Q: A phenylalanine sits on a leucine-rich loop of the target, a ligand-binding SRPBCC domain-containing protein. How does this 91-residue minibinder meet it?

The target: MNIIRLETFIDAPVDRVFDLSRSVELHKLSTRGTHEEAIDGKTSGLVELDDFITWRAKHLGVYQRLTVKIIAMDRPRSFVDTMLKGAFAHMKHTHLFEASATGTLMTDVFEYKSPLGALGRMADNLFLKAYMTKFLINRNQEIKAVAESDRWRDLLA

The starting binder: QIPPLDPEVVAELKSLLLRYGQSDDPAEKAELLKQMLYLLADNWPQIKARVAPDLSERQIRNLDEAVEFVRKMRESGEPFDSDKYIKILNQ

Co-folded model of the target and the binder:
Amino acid sequence: MNIIRLETFIDAPVDRVFDLSRSVELHKLSTRGTHEEAIDGKTSGLVELDDFITWRAKHLGVYQRLTVKIIAMDRPRSFVDTMLKGAFAHMKHTHLFEASATGTLMTDVFEYKSPLGALGRMADNLFLKAYMTKFLINRNQEIKAVAESDRWRDLLA
Amino acid sequence: QIPPLDPEVVAELKSLLLRYGQSDDPAEKAELLKQMLYLLADNWPQIKARVAPDLSERQIRNLDEAVEFVRKMRESGEPFDSDKYIKILNQ
Repeated sequence: MNIIRLETFIDAPVDRVFDLSRSVELHKLSTRGTHEEAIDGKTSGLVELDDFITWRAKHLGVYQRLTVKIIAMDRPRSFVDTMLKGAFAHMKHTHLFEASATGTLMTDVFEYKSPLGALGRMADNLFLKAYMTKFLINRNQEIKAVAESDRWRDLLA
Repeated sequence: QIPPLDPEVVAELKSLLLRYGQSDDPAEKAELLKQMLYLLADNWPQIKARVAPDLSERQIRNLDEAVEFVRKMRESGEPFDSDKYIKILNQ
């Protein structure tokens, strides 16, 4: 089991950061290098409890499909998604949001297990953990950029 | 003195693993696993040097065993048995 923990401070109200983090449209913006498309389930707007979404994205020349489901939500403090189908053996992503006097602390706990036992563990060490960490950092920087600008109005109107 | 691990080997392993994870075809998955094991065996000293500090002794033994078996399989020409390697990798 691999765990990636990230903390991102965002100079914006907690309700805005929470809702941006569950926006299908923002996710597409945050992953433009992979041409990510929502192809099934909740394909627009803000995901809610029990929603699922199937993403199709191109990674290293290979199209990947990942189906996730929102299995818990306590707005504006937290939500959890888990993988229903995809390349991982298991995946769970916990999103936590704490309001402060100066903004929002967003915490991501991304838990995953690669397939193929020792071979998968080798792949985690060689490239997969670093790749996933960079992917999540880039996602979080896009959430931060949108939340701290006027662009959030286009997504949460 | 272990030569550096070729970044193209890492990129190819990544591509093969992603294709493996997306396939629903058992024959395709078996072929992709075989290709990953060939690549692992061809580069095992460099890969082992890179990953050994972070993997358990058991995981390293499992990879050592898989490399040994795939080398023997290639020499003998016997058919690839993907279930055997999945078991070895998960010991």

A: Every structure here, and every gain, loss or tie, is computed rather than measured. The binder's first helix lies against that residue, target Phe127, and reaches target Leu60, Val62 and Gln64. Its other three helices cover the largely hydrophobic target stretch from Leu116 to Leu126.

Q: With the starting binder as the current lead, how does its p.Leu18Ala mutant rank?

A: Far below it in predicted binding. Binder Leu18, in helix 1, rests against target Leu60, Val62 and Gln64, and its backbone hydrogen-bonds to Gln64. The mutant has no reliable bound position, probably because alanine is too small to fill that patch.

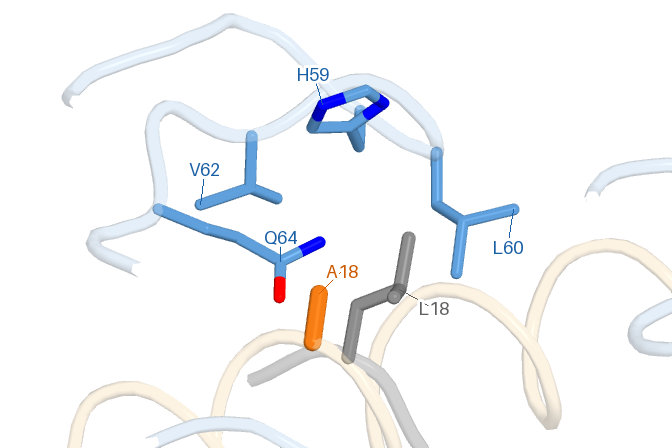
Binder p.Leu18Ala beside target His59, Leu60, Val62 and Gln64, with the old side chain gray, the new one orange and target residues blue. Only one of the repeated predictions is pictured each time, with dashes for its possible hydrogen bonds; the discussion ignores those that don't recur across predictions.

Q: Is binding enhanced by p.Gly21Ala, p.Asp24Glu and p.Leu33Arg together?

A: No, it is predicted to fall sharply. In the lead, binder Gly21 grazes target Gly86 and Ala87, binder Asp24 forms a salt bridge with target Lys85, and binder Leu33 meets target Leu116. The mutant cannot be placed with confidence. A charge beside that leucine may be costly, but the three effects cannot be separated.

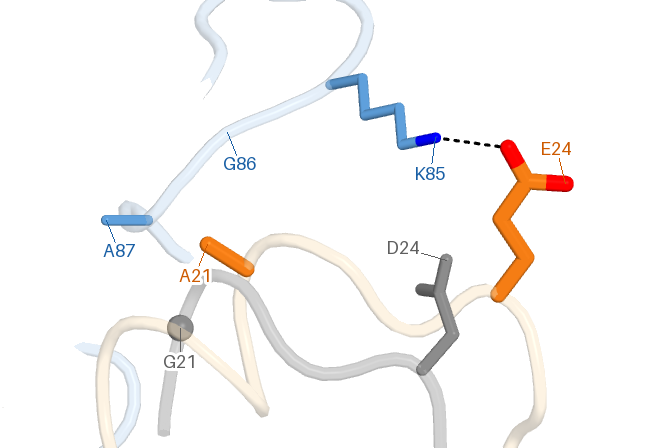
Binder p.Gly21Ala and p.Asp24Glu near target Lys85, Gly86 and Ala87.

Q: Would p.Ser15Val, p.Leu18Gly and p.Leu63His be a gain or a loss?

A: A large predicted loss, with no dependable complex. Binder Ser15 only brushes target Val62, but both replaced leucines make hydrophobic contacts, Leu63 reaching from helix 3 to target Ala118 and Leu119. Removing both plausibly weakens two patches at once.

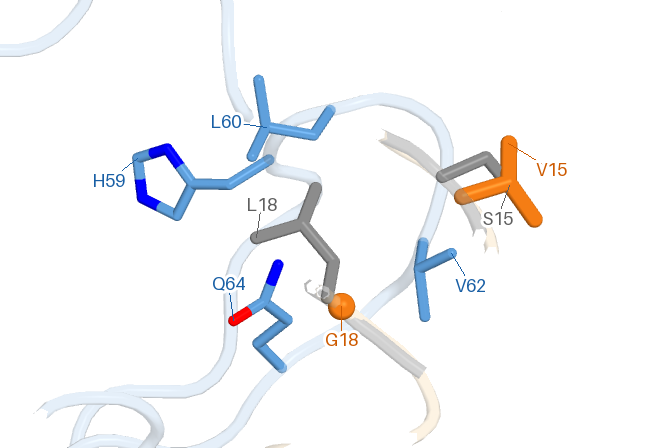
Binder p.Leu18Gly and p.Ser15Val near target His59, Leu60, Val62 and Gln64.

Q: Would p.Arg50Gln bind any differently?

A: Yes, far more weakly, by prediction. Binder Arg50, in helix 2, lies against target Leu126, whereas the mutant's placement is uncertain. That contact alone does not explain so large a drop.

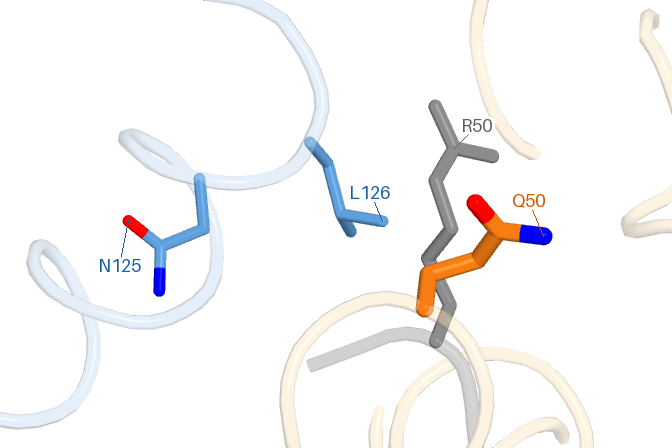
Binder p.Arg50Gln near target Asn125 and Leu126.

Q: Would p.Ser15Tyr with p.Asn90Tyr be weaker or stronger?

A: Much weaker, the prediction suggests. Binder Ser15 skims target Val62, and binder Asn90, in helix 4, skims target Leu116 and Gly117. No convincing complex emerges with the tyrosines, so perhaps one or both rings fit poorly.

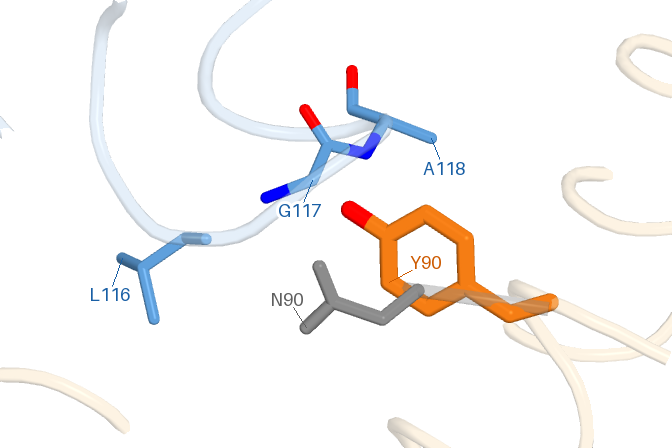
Binder p.Asn90Tyr, overlaid on the earlier design's pose, near target Leu116, Gly117 and Ala118.

Q: Where does a mutant with p.Tyr20Met, p.Gln22His and p.Val51Leu rank?

A: Far below the current lead, as computed. Binder Tyr20 contacts target Leu116, binder Gln22 hydrogen-bonds to target Gln64 and the Arg65 backbone, and binder Val51 nestles against target Met122, Asn125 and Leu126. The new contacts are unresolved, and no single mutation can be blamed.

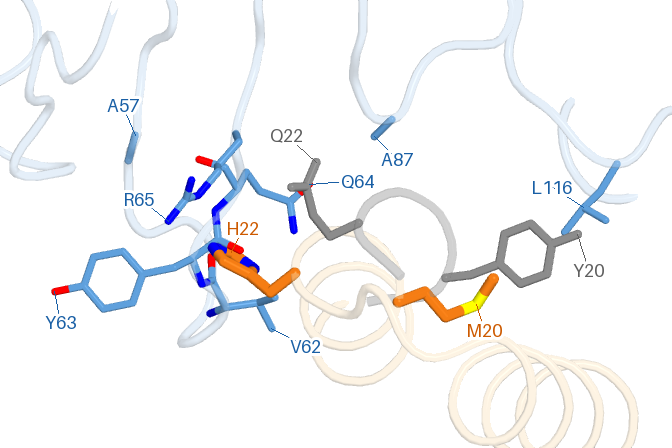
Binder p.Gln22His and p.Tyr20Met, overlaid on the earlier design's pose, near target Gln64, Arg65 and Leu116.

Q: Does p.Leu63Trp enhance binding?

A: No, predicted binding is greatly diminished. The leucine fits against target Ala118 and Leu119, while the mutant has no trustworthy placement. Tryptophan is probably too bulky where these helices meet.

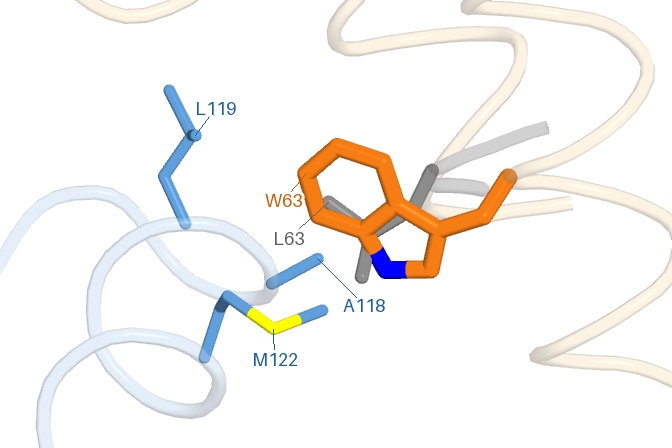
Binder p.Leu63Trp near target Ala118, Leu119 and Met122.

Q: Is combining p.Leu17Phe, p.Gln22Ser and p.Gln59Asp a gain or a loss?

A: A predicted gain, and this becomes the current lead. Binder Leu17, in helix 1, hardly reaches the target, whereas phenylalanine settles against target Pro115, Gly120, Ala123 and Phe127. Binder Asp59, in helix 3, adds a salt bridge to target Arg121. Binder Ser22 still touches target Gln64 but loses glutamine's hydrogen bonds. Better hydrophobic filling may drive the gain, though the phenylalanine is not tested alone.

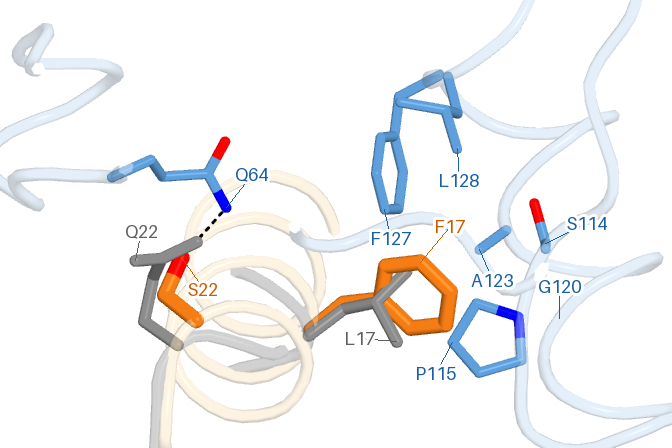
Binder p.Leu17Phe and p.Gln22Ser near target Gln64, Pro115, Gly120, Ala123 and Phe127.

Q: Would adding p.Arg19Trp make any difference?

A: Essentially none is predicted, so the lead stays. Either side chain leans from helix 1 onto target Val62, and the large ring finds no further partner.

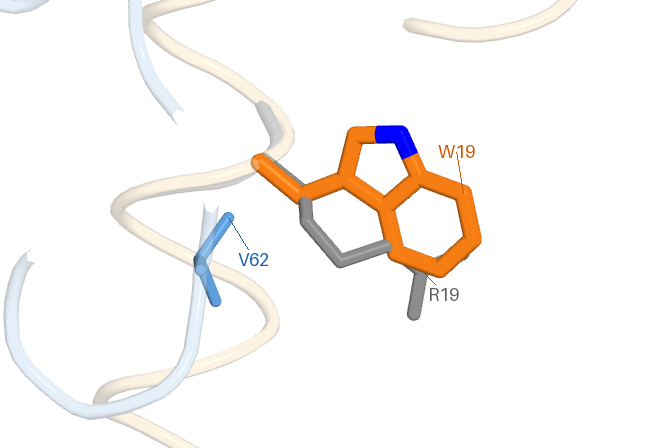
Binder p.Arg19Trp beside target Val62.

Q: Would p.Ser15Gln with p.Asn90Met bind more weakly or more strongly?

A: More strongly, by prediction, and both are carried forward. The old residues only graze the target. Now binder Gln15 hydrogen-bonds to the backbone of target Leu60, and binder Met90 lies against target Leu116. Long, flexible side chains may fit where the tyrosine pair does not, although either mutation could account for the gain.

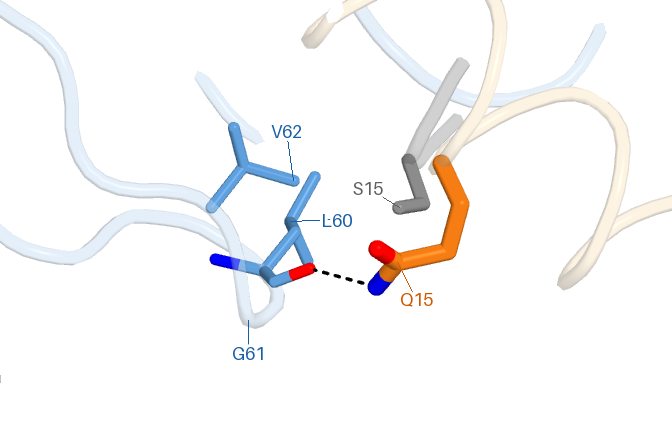
Binder p.Ser15Gln near target Leu60, Gly61 and Val62.

Q: How does p.Tyr20Trp rank against this lead?

A: Level in predicted binding, so it is not kept. Tryptophan retains the helix 1 contact with target Leu116 and adds target Pro115, but binder Leu33 loses touch with that leucine. The changes may cancel.

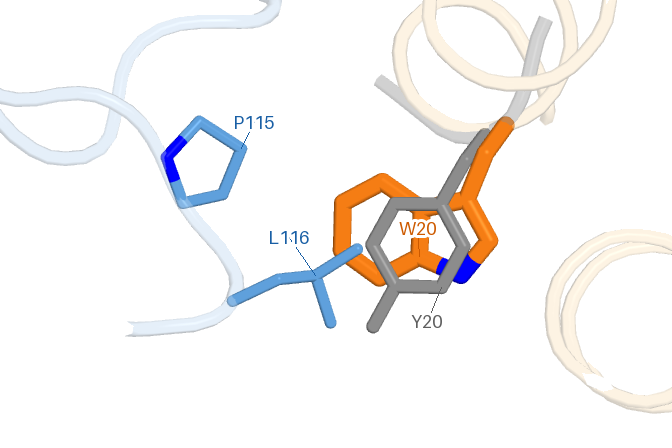
Binder p.Tyr20Trp near target Pro115 and Leu116.

Q: Is binding enhanced by p.Tyr20Ile with p.Leu63Ile?

A: No, it is computed as essentially unaltered, and the lead stands. Binder Ile20 still meets target Leu116, while binder Ile63 keeps target Ala118 and Met122 but loses Leu119. Binder Asp54 also loses its hydrogen bond to target Asn125. Both mutated positions seem to accept a medium-sized hydrophobic residue.

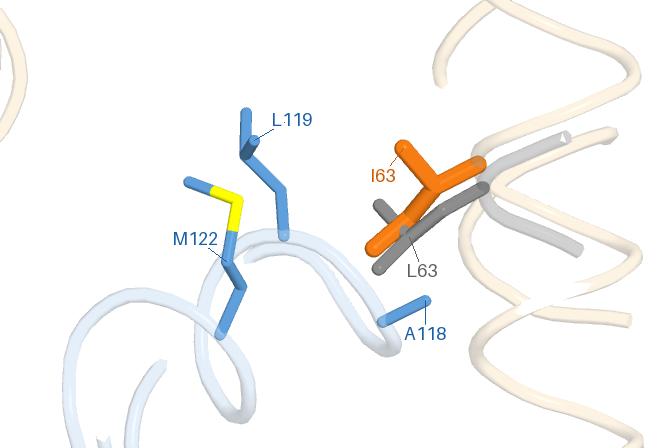
Binder p.Leu63Ile near target Ala118, Leu119 and Met122.

Q: Would p.Arg50Lys be a gain or a loss?

A: Neither, as modelled, so arginine stays. Lysine preserves the contact with target Leu126. A long, positive side chain may be what glutamine fails to supply, although that mutant comes from an earlier lead.

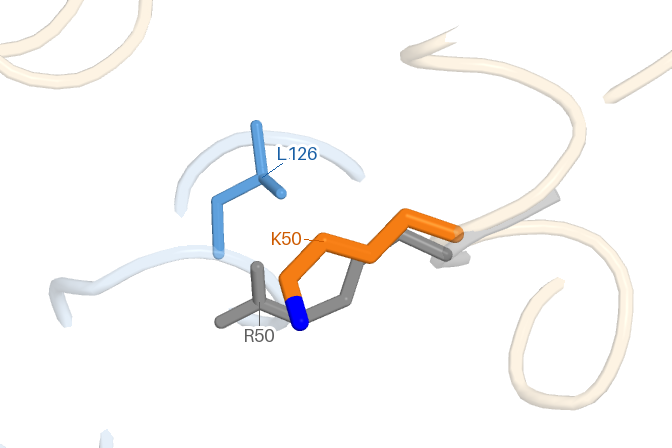
Binder p.Arg50Lys beside target Leu126.

Q: Would p.Lys14Ala bind any differently?

A: Yes, it is predicted to bind more strongly and becomes the current lead. In helix 1, lysine contacts target Leu60 and Phe127, while alanine keeps only Phe127. The contacts do not explain the gain. Possibly it helps to remove a charge from between hydrophobic residues, or alanine steadies the helix.

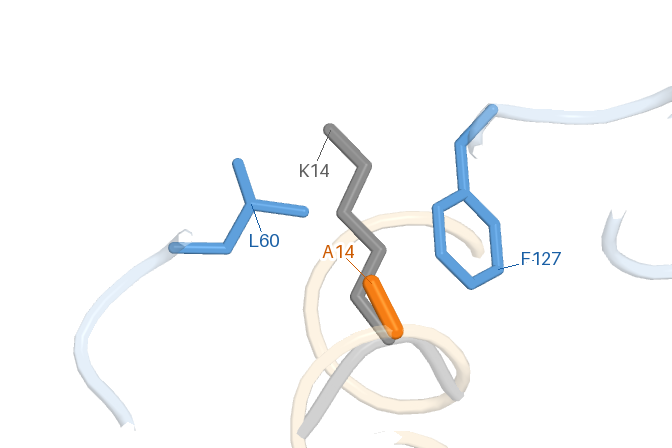
Binder p.Lys14Ala near target Leu60 and Phe127.

Q: Is p.Leu55Asn with p.Asp59Gln weaker or stronger?

A: Probably neither; the predictions are roughly equal, and the lead is unchanged. Binder Leu55, in a loop, rests on target Arg121, Met122 and Asn125. Asparagine instead hydrogen-bonds to target Asn125 and the Arg121 backbone, while binder Gln59 gives up the salt bridge. The new polar contacts may offset those losses.

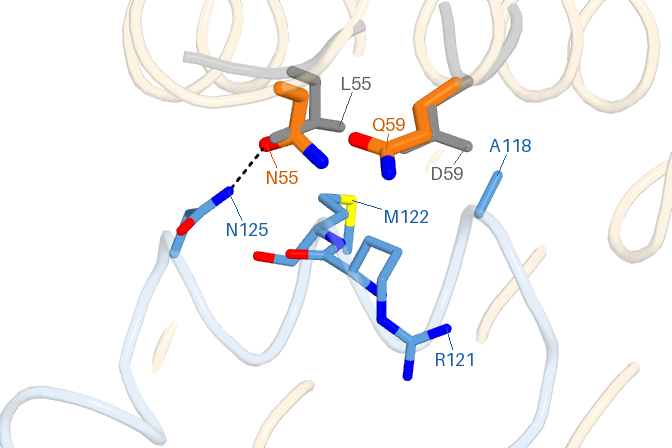
Binder p.Leu55Asn and p.Asp59Gln near target Ala118, Arg121, Met122 and Asn125.

Q: Where does p.Leu89Met rank?

A: Level with the current lead by prediction, and it is not adopted. This helix 4 position keeps its backbone-to-backbone hydrogen bond with target Ala118 and its contact with target Leu119. Methionine adds target Leu116, but binder Met36 loses target Leu119, perhaps an even trade.

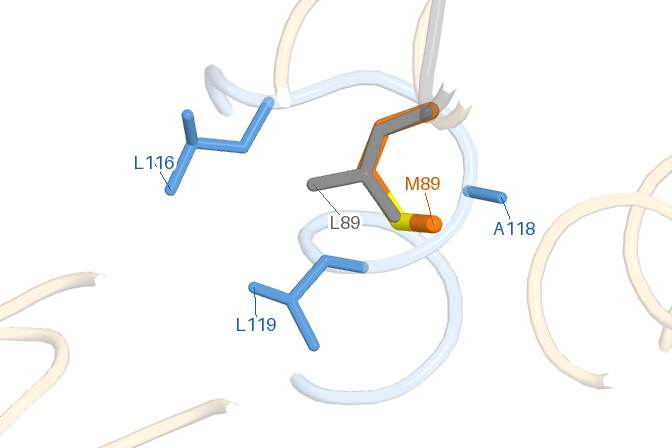
Binder p.Leu89Met near target Leu116, Ala118 and Leu119.

Q: Does p.Asp59Asn enhance binding?

A: No, predicted binding is about the same, so aspartate stays. Asparagine still sits against target Ala118 and Arg121 without the salt bridge, suggesting that this charge pair contributes little.

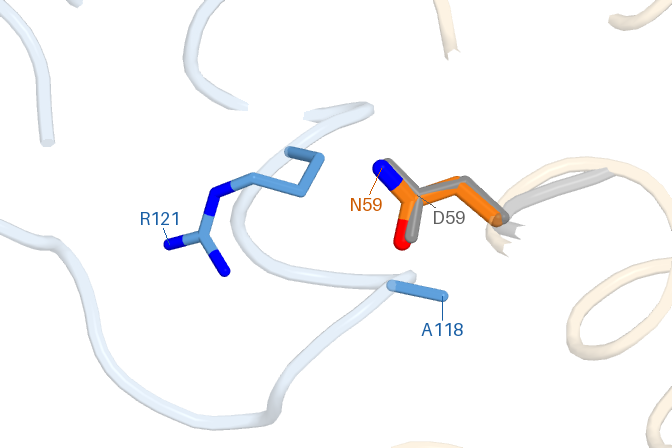
Binder p.Asp59Asn near target Ala118 and Arg121.

Q: Which design ranks best overall?

A: The one carrying p.Lys14Ala, p.Ser15Gln, p.Leu17Phe, p.Gln22Ser, p.Gln59Asp and p.Asn90Met. It is predicted to bind far better than the start, with a confidently modelled interface.

Its sequence: QIPPLDPEVVAELAQLFLRYGSSDDPAEKAELLKQMLYLLADNWPQIKARVAPDLSERDIRNLDEAVEFVRKMRESGEPFDSDKYIKILMQ

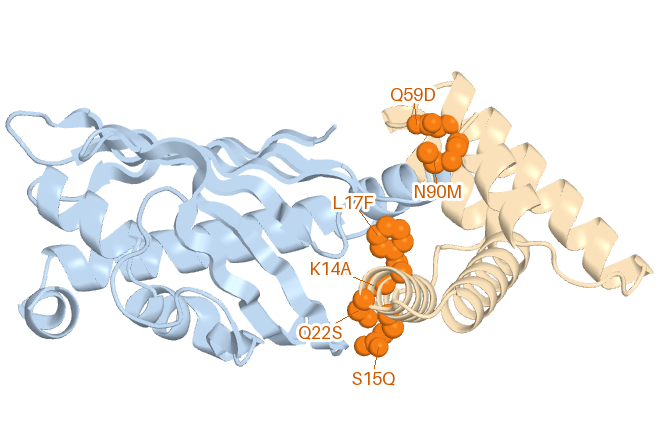
The final complex, with the target pale blue, the binder pale orange and side chains that differ from the start as orange spheres.

Q: What does this target want from a binder?

A: The predictions favor well-fitted hydrophobic side chains on two patches. Binder Leu18 covers target Leu60 and Val62. Along the target's Pro115 to Phe127 stretch, they favor binder leucine or isoleucine at 63, arginine or lysine at 50, and alanine over lysine at 14. Binder Phe17 and Met90 add packing, and Gln15 a hydrogen bond to the target backbone, though each is supported only in combination. Binder positions 19, 20, 55, 59 and 89 tolerate some change, and the salt bridge to target Arg121 looks optional.

The predictions argue against shrinking binder Leu18, or placing tryptophan at 63 or glutamine at 50. Less certainly, they also disfavor arginine at 33 and tyrosines at 15 and 90.